Researcher: The target is an ANTAR domain-containing protein from Mesorhizobium: MSHEVEERRLEMLIEQYVEVRKKRHDVVSVRQAASAVLTVMKACPVSRSELNDMIAASAVAHGLGVAFDAQQSPPQFSISR

The starting binder is a nanobody, numbered sequentially along its chain: EVQLLESGGGLVQPGGSLRLSCAASGRTESIILWGWFRQAPGKGREFVATIAGKKDGTYYGDSVKGRFTISRDNSKNTAYLQMNSLRAEDTAVYYCAATVDRRSLGLGEKYYDYWGQGTQVTVSS

This is the structural model for those sequences.
């Protein structure tokens, strides 16, 4: 499995997570989003810092707010594809 | 293809203000994110700010939050960076960047597809 395939899967999971939230015009919690993504992905191809940055950029692209200091309990979210 | 051209750089005193512009040409309707980066002598490129191409989303680097404002005017295919309360450490070459590829979203320079040539900002004491 190539590193590029894992990165593409990561990008798709982030997109799916953010897409679900754009209907409500909510703020994306970076911590909760990262936890949801990592629940589905056994190995993350990027650092946690880069994962957080990717989530923030996706949220911005969708017109959503970004929060980094999120709740302790990650939200339940299906991101399998 | 997107081409970007920065303008508005110059010499300014500490505490002053400056507004940078980034004019885009080509397939500008495809821009997903605009970004501003800066590079001080001997340092790597630092993320400054990003704004969505067609939405209201913005995000700022910690070192500029509260002092800099990114905006855009889609009728002119132009992004702006309003820089207030400037400090000596803001001295850098400022680069405008844009991404059109949705699968590659991030804040670092590797996530931006197109770049301007840069405009120098010097904050002299």
């Amino acid at each position: 499995m190539s590193h590029e395939v894992e990165e593409r899967r990561l990008e798709m999971l982030i997109e799916q997570y953010v897409e679900v939230r754009k209907k409500r015009h909510d703020v994306v919690s970076v911590r909760q989003a990262a936890s949801a993504v990592l629940t589905v992905m056994k190995a993350c191809p990027v650092s946690r810092s880069e994962l957080n940055d990717m989530i923030a950029a996706s949220a911005v692209a969708h017109g959503l707010g970004v929060a980094f200091d999120a709740q302790q309990s990650p939200p339940q979210f299906s991101i399998s594809r | 293809e997107v081409q970007l051209l920065e303008s508005g750089g110059g010499l300014v005193q500490p505490g002053g203000s400056l507004r940078l512009s980034c004019a885009a040409s080509g397939r500008t309707e495809s821009i997903i994110l605009w970004g501003w980066f800066r590079q001080a002598p001997g340092k790597g490129r630092e993320f400054v700010a990003t704004i969505a191409g067609k939405k209201d989303g913005t995000y700022y680097g910690d070192s500029v939050k509260g002092r800099f404002t990114i905006s855009r005017d889609n009728s002119k295919n132009t992004a702006y960076l309003q820089m207030n309360s400037l400090r000596a450490e803001d001295t850098a070459v400022y680069y405008c960047a844009a991404t059109v590829d949705r699968r590659s979203l991030g804040l670092g320079e590797k996530y931006y597809d197109y770049w301007g040539q840069g405009t120098q900002v010097t904050v002299s004491s």

Modeller: All structures and changes in binding here are predictions, not measurements.

Researcher: In the binder's CDR3, S104 only grazes the target's E11. What does S104->R do?

Modeller: The modelled interaction gets stronger, and this variant becomes the parent, the design that further swaps build on. R104 rests against E11. Its longer, positively charged side chain probably suits an acidic residue that serine can hardly reach.

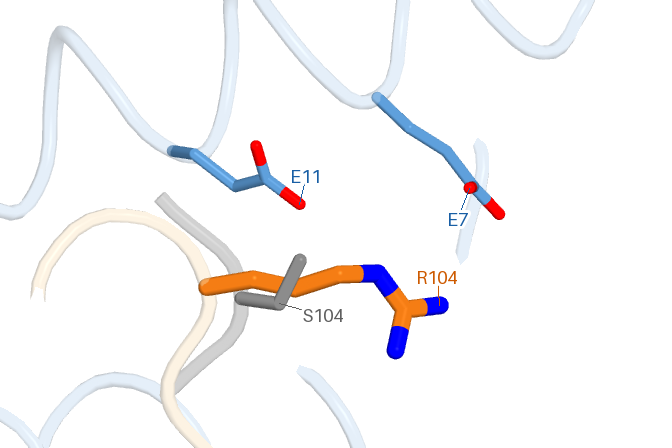
S104->R beside target E7 and E11, with the old side chain in gray, the new one in orange and target residues in blue. These views use one predicted model apiece and draw its polar contacts as dashes; the text counts only contacts that most of the models share.

Researcher: G57 in CDR2 lightly touches the target's V60, G63 and L64. How does G57->L fare?

Modeller: It comes out far behind in the prediction. The variant has no reliable placement on the target, so there are no new contacts to read. Leucine may be too bulky here, or may disturb the loop's shape.

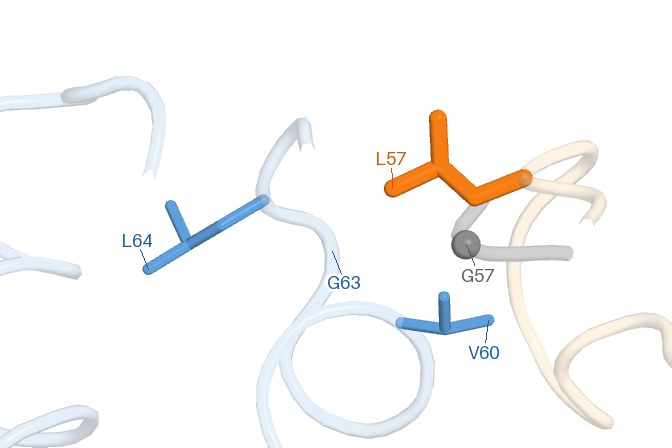
G57->L near target V60, G63 and L64.

Researcher: L107 in CDR3 lies against D53 and A57 on a target helix. What about L107->I?

Modeller: Predicted binding is much weaker. Isoleucine meets the same residues, but binder R104 loses its contact with target E11. Branching next to the backbone may shift the loop, even though the side chain's size and hydrophobic character are preserved.

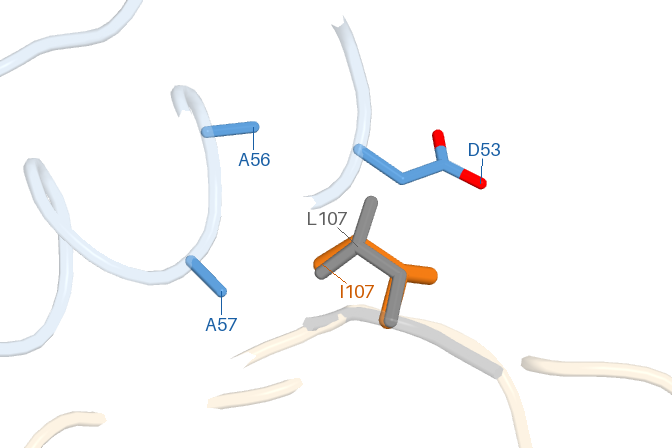
L107->I with target D53, A56 and A57.

Researcher: Nearby, the binder's L105 sits against target A57 and S58. What happens with L105->S?

Modeller: The modelled interaction gets much weaker. Serine still touches both residues, so the contacts alone don't explain the drop. A small polar group probably covers this stretch of helix less well than leucine.

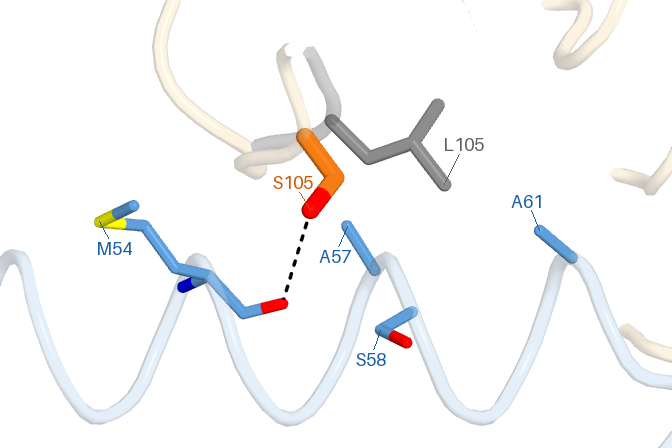
L105->S among target M54, A57, S58 and A61.

Researcher: Take G57->S, T58->G, Y59->K and L107->Y together. In the parent, G57 skims target V60, G63 and L64, and T58 skims V60. Y59 rests on target A56, V66 and F68, and L107 on D53 and A57.

Modeller: That variant falls far behind in the prediction. The binder shifts, with S57 and Y107 hydrogen bonding to the target backbone at V60 and A57, respectively. K59 keeps only F68, binder T50 and A52 lose target V60, and binder K55 loses H62. Lost nonpolar contact may outweigh the new bonds, but no single swap can be blamed.

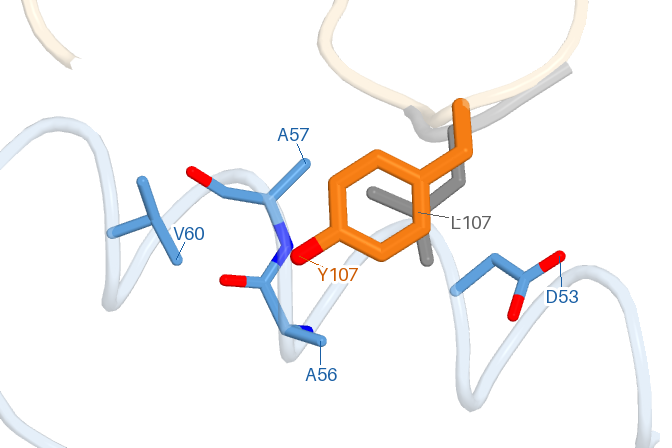
L107->Y, from the combined variant, with target D53, A56, A57 and V60.

Researcher: A52 in CDR2 nestles against target V60 and A61. What does A52->L give?

Modeller: Much weaker predicted binding, with no dependable bound arrangement. Alanine probably occupies a tight space that cannot take a leucine.

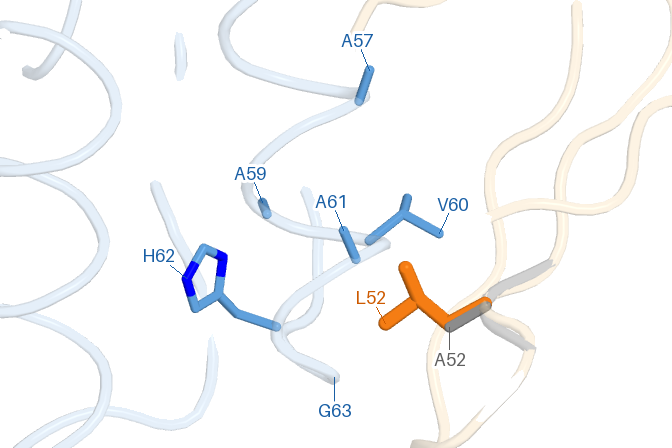
A52->L laid onto the parent's pose, near target V60, A61 and their neighbours.

Researcher: And A52->D, at that same spot against V60 and A61?

Modeller: It comes out behind in the prediction. Aspartate keeps both contacts, and binder R102 gains a hydrogen bond to the backbone of target A61, while binder K55 loses H62. Placing a charge against nonpolar side chains likely costs more than the new bond returns.

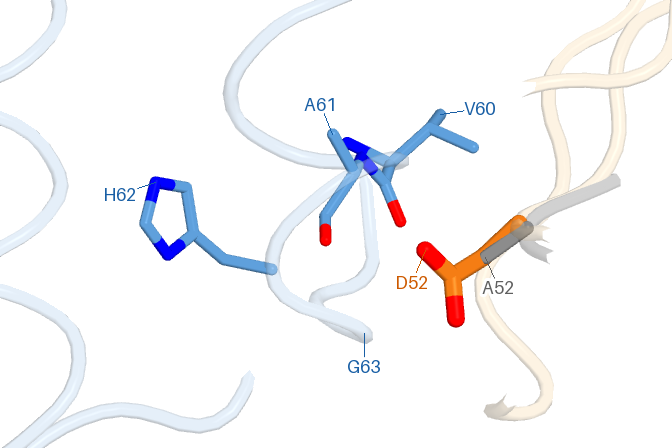
A52->D beside target V60, A61, H62 and G63.

Researcher: Back at the binder's L107, against target D53 and A57, how does L107->A do?

Modeller: Predicted binding is weaker. Alanine keeps D53 but no longer reaches A57. Binder Y59 gains a hydrogen bond to D53 while losing target V66, and binder T50 loses V60. The drop is smaller than with isoleucine, which suggests that a gap here is easier to bear than a mismatched shape.

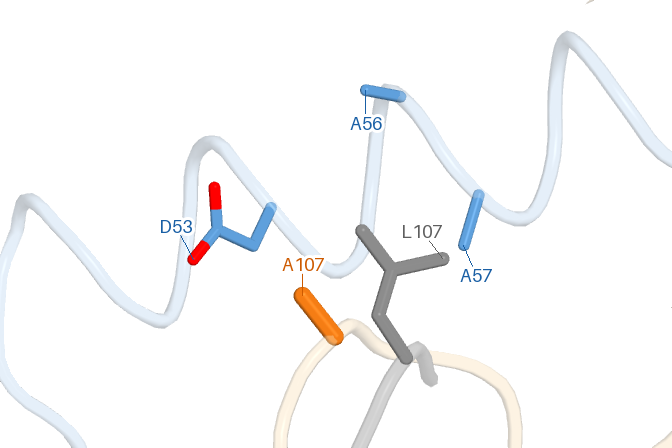
L107->A with target D53, A56 and A57.

Researcher: I32 in CDR1 makes only glancing contact with target A61. Does I32->V matter?

Modeller: The prediction is essentially unchanged, and the parent keeps I32. Valine is just as marginal against A61, so the removed carbon probably contributes little.

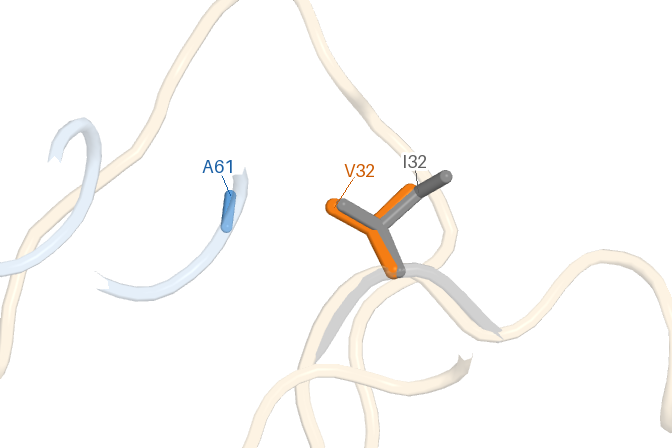
I32->V near target A61.

Researcher: What about G57->S alone, where the binder's glycine brushes target V60, G63 and L64?

Modeller: This variant comes out ahead in the prediction and becomes the parent, carrying R104 and S57. Serine settles against V60 and G63 and hydrogen bonds to the backbone of L64, although binder A52 loses target A61 and binder K55 loses H62. Unlike leucine, serine seems small enough to fit while offering the backbone a polar partner. Its presence in the earlier combination shows how a useful swap can be hidden by its companions.

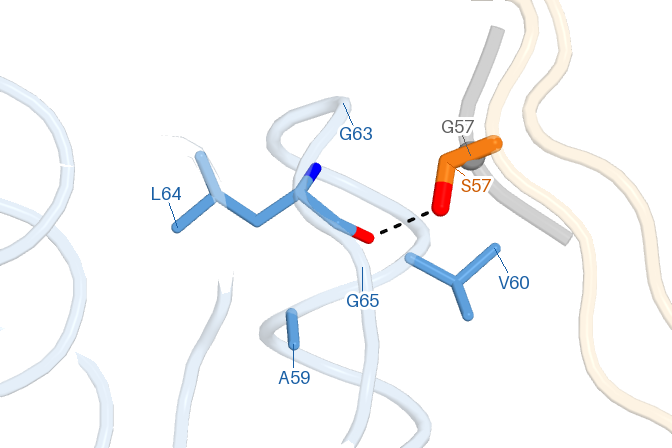
G57->S with target A59, V60, G63, L64 and G65.

Researcher: Consider T58->S, R102->P, R103->H and K110->R together. The parent's T58 grazes target V60, R102 grazes E15, A61 and H62, and R103 grazes E11 and M12. K110 forms a salt bridge with target E50.

Modeller: Predicted binding is stronger, and all these swaps pass into the parent. R110 bridges to both E7 and E50 on the target, and H103 hydrogen bonds to E15. S58 and P102 remain peripheral, while binder L33 loses contact with target A57. Arginine's broad charged tip and the histidine bond plausibly suit this acidic surface, and proline may stiffen the loop, but their contributions cannot be separated here.

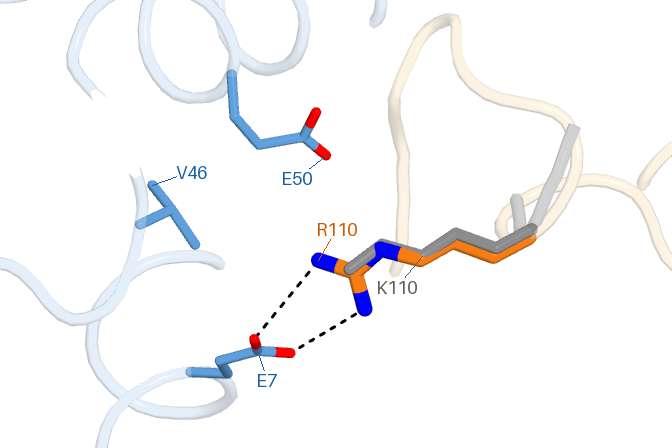
K110->R, from the combined variant, with target E7, V46 and E50.

Researcher: In this parent, L107 still lies on target D53 and A57. What does L107->Y do by itself?

Modeller: The modelled interaction becomes far weaker. Tyrosine keeps those neighbours and adds target A56, and binder Y111 picks up M54, so the contacts don't account for the loss. The large ring may fit awkwardly against the helix despite touching more of it.

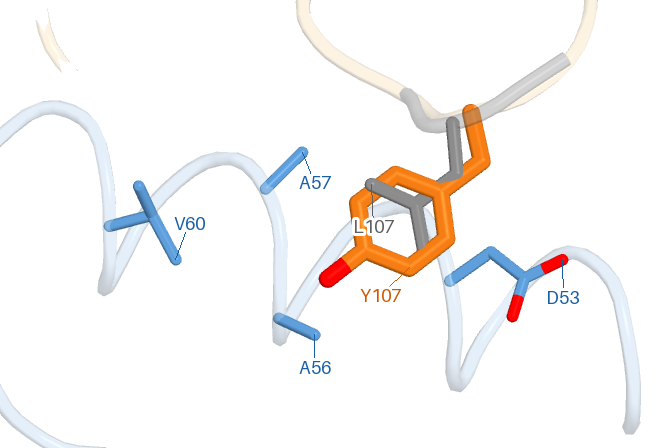
L107->Y beside target D53, A56, A57 and V60.

Researcher: And L107->I on the current parent, starting from those same D53 and A57 contacts?

Modeller: It again lands far behind in the prediction. Isoleucine retains both, and binder L33 regains target A57. This time R104 loses nothing, so its earlier slip is unlikely to be the whole explanation. Leucine's particular shape seems to matter.

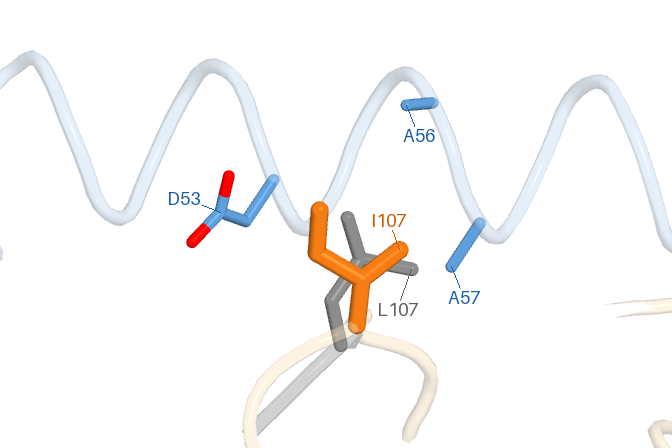
L107->I against target D53, A56 and A57.

Researcher: The binder's H103 hydrogen bonds to target E15. How does H103->N compare?

Modeller: The modelled interaction gets weaker. Asparagine loses that bond and only brushes target E11. It can donate hydrogen bonds too, but probably lacks the reach or orientation needed here. That supports a role for H103 in this parent.

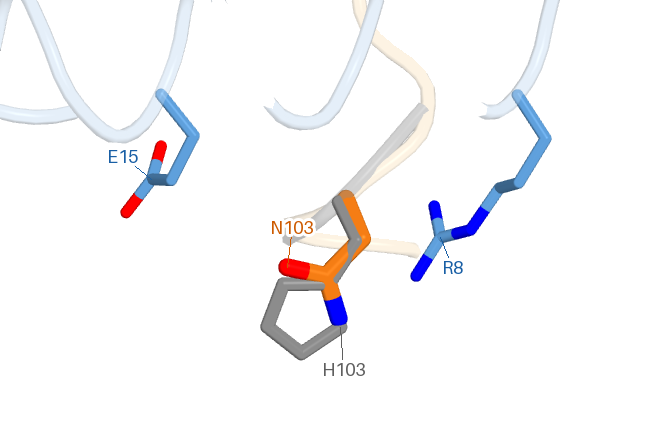
H103->N near target R8 and E15.

Researcher: Suppose S57->N, S58->I, L107->M and Y111->W come together. Binder S57 touches target V60 and G63 and bonds to the L64 backbone, while binder S58 skims V60. L107 lies on target D53 and A57, and Y111 leans on E50 and hydrogen bonds to it.

Modeller: Predicted binding is far weaker. N57 adds a hydrogen bond to the backbone of target G63, M107 adds A56, and W111 reaches E7, E11 and M54 while still bonding to E50. Meanwhile binder T50 loses V60 and binder Y59 loses A56. Replacing L107 is a reasonable suspect, given the single swaps there, but this variant doesn't isolate it.

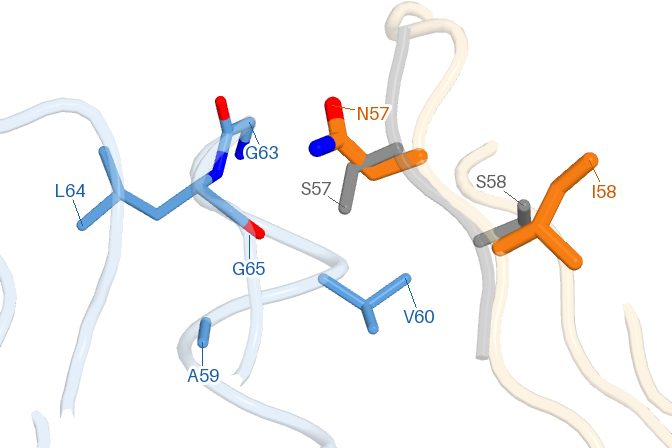
S57->N and S58->I with target A59, V60, G63, L64 and G65.

Researcher: I51 in CDR2 scarcely reaches target V60. What comes of I51->M?

Modeller: It comes out about level in the prediction, so I51 stays. Methionine makes the same faint contact, suggesting that this side chain has little direct part in the interface.

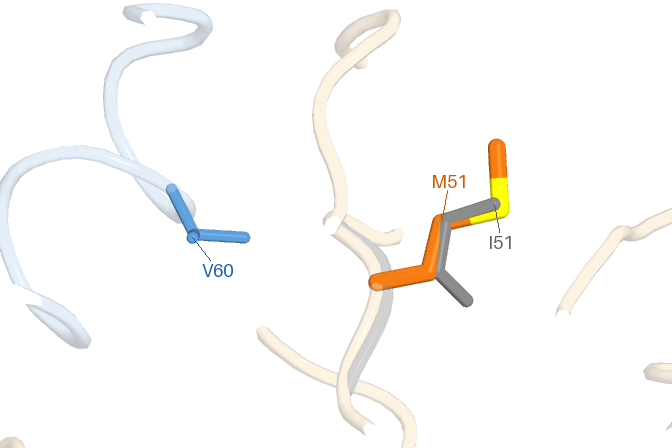
I51->M near target V60.

Researcher: What about I32->A, D56->E, L105->P and Y111->L together? Binder I32 and D56 graze target A61 and G63, respectively. L105 covers target A57 and S58, and Y111 rests on E50 with a hydrogen bond.

Modeller: The variant falls far behind in the prediction, and its position on the target is too uncertain to describe. Proline could distort CDR3, and leucine at 111 lacks tyrosine's hydrogen-bonding hydroxyl, but the cause remains unresolved.

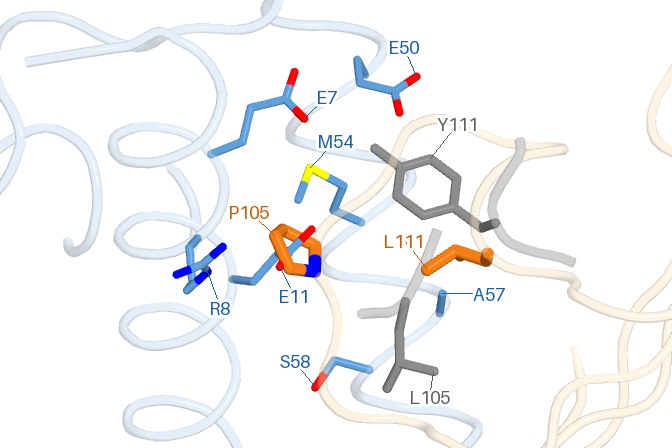
L105->P and Y111->L laid onto the parent's pose, with target residues including E7, E11, E50, A57 and S58.

Researcher: The binder's Y59 sits against target A56 and V66. How does Y59->F turn out?

Modeller: Predicted binding is about the same, and the parent keeps Y59. Phenylalanine holds both contacts and adds target F68. The ring probably does the work on this nonpolar patch, with little help from the hydroxyl.

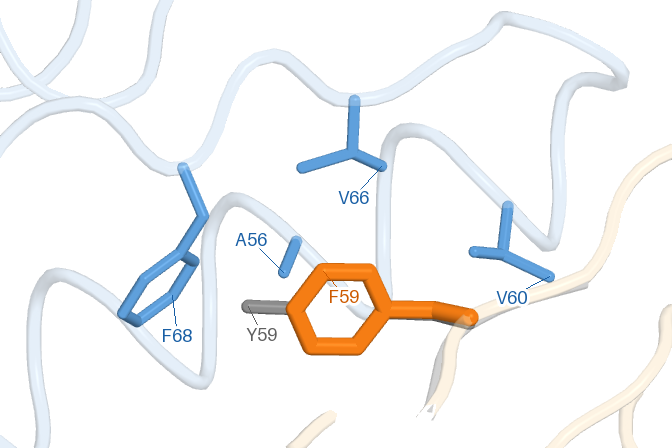
Y59->F among target A56, V60, V66 and F68.

Researcher: L33 in CDR1 presses against target V60 and A61. What does L33->M do?

Modeller: The modelled interaction gets much weaker. Methionine keeps both and also reaches target A57, so the contacts offer no clear cause. Its flexible, unbranched chain may fill the space less snugly than leucine.

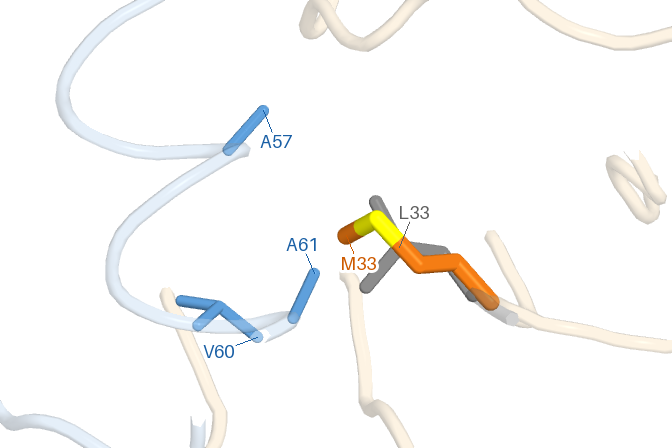
L33->M with target A57, V60 and A61.

Researcher: Which design is best overall?

Modeller: It is the parent carrying G57->S, T58->S, R102->P, R103->H, S104->R and K110->R. Its interface is confidently modelled, and it comes out far ahead of the starting nanobody in the prediction.

Its sequence is: EVQLLESGGGLVQPGGSLRLSCAASGRTESIILWGWFRQAPGKGREFVATIAGKKDSSYYGDSVKGRFTISRDNSKNTAYLQMNSLRAEDTAVYYCAATVDPHRLGLGERYYDYWGQGTQVTVSS

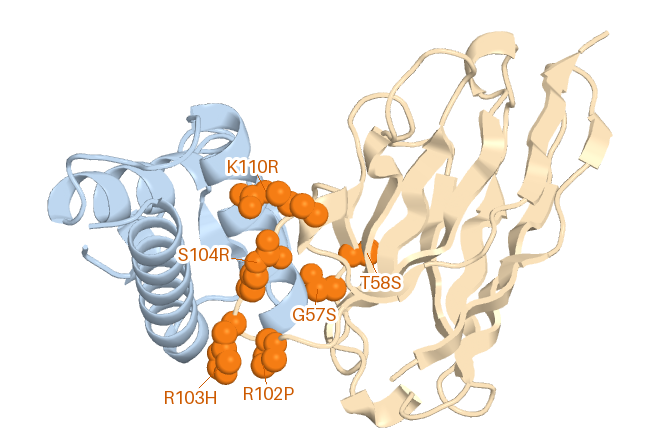
The whole final complex, with the target in pale blue, the binder in pale orange and side chains that differ from the start as orange spheres.

Researcher: So what does this target want from a binder?

Modeller: The predictions favor closely fitted nonpolar side chains along the target helix from D53 to A61. Binder L33 covers V60 and A61, L105 covers A57 and S58, and L107 covers D53 and A57, with leucine preferred over every alternative tried at each. Binder T50 and a small A52 also meet V60, and K55 lies along target H62 and G63. Serine suits binder position 57, where it bonds to the target's L64 backbone, and either tyrosine or phenylalanine serves at 59, against target A56 and V66.

Toward the target's glutamates, the predictions favor positive charges and hydrogen-bond donors in CDR3. R104 forms a salt bridge with E11, R110 bridges to E7 and E50, H103 bonds to E15, and Y111 bonds to E50. Single swaps support R104 and H103, whereas positions 110 and 111 change only in combinations.

The predictions argue against bulk or an acidic side chain at binder position 52, leucine at 57, and replacing the interface leucines, even conservatively. Mild swaps at the fringe, at 32 and 51, make little difference. Touching more of this target is no guarantee of stronger predicted binding, and how well each side chain fits appears to matter more.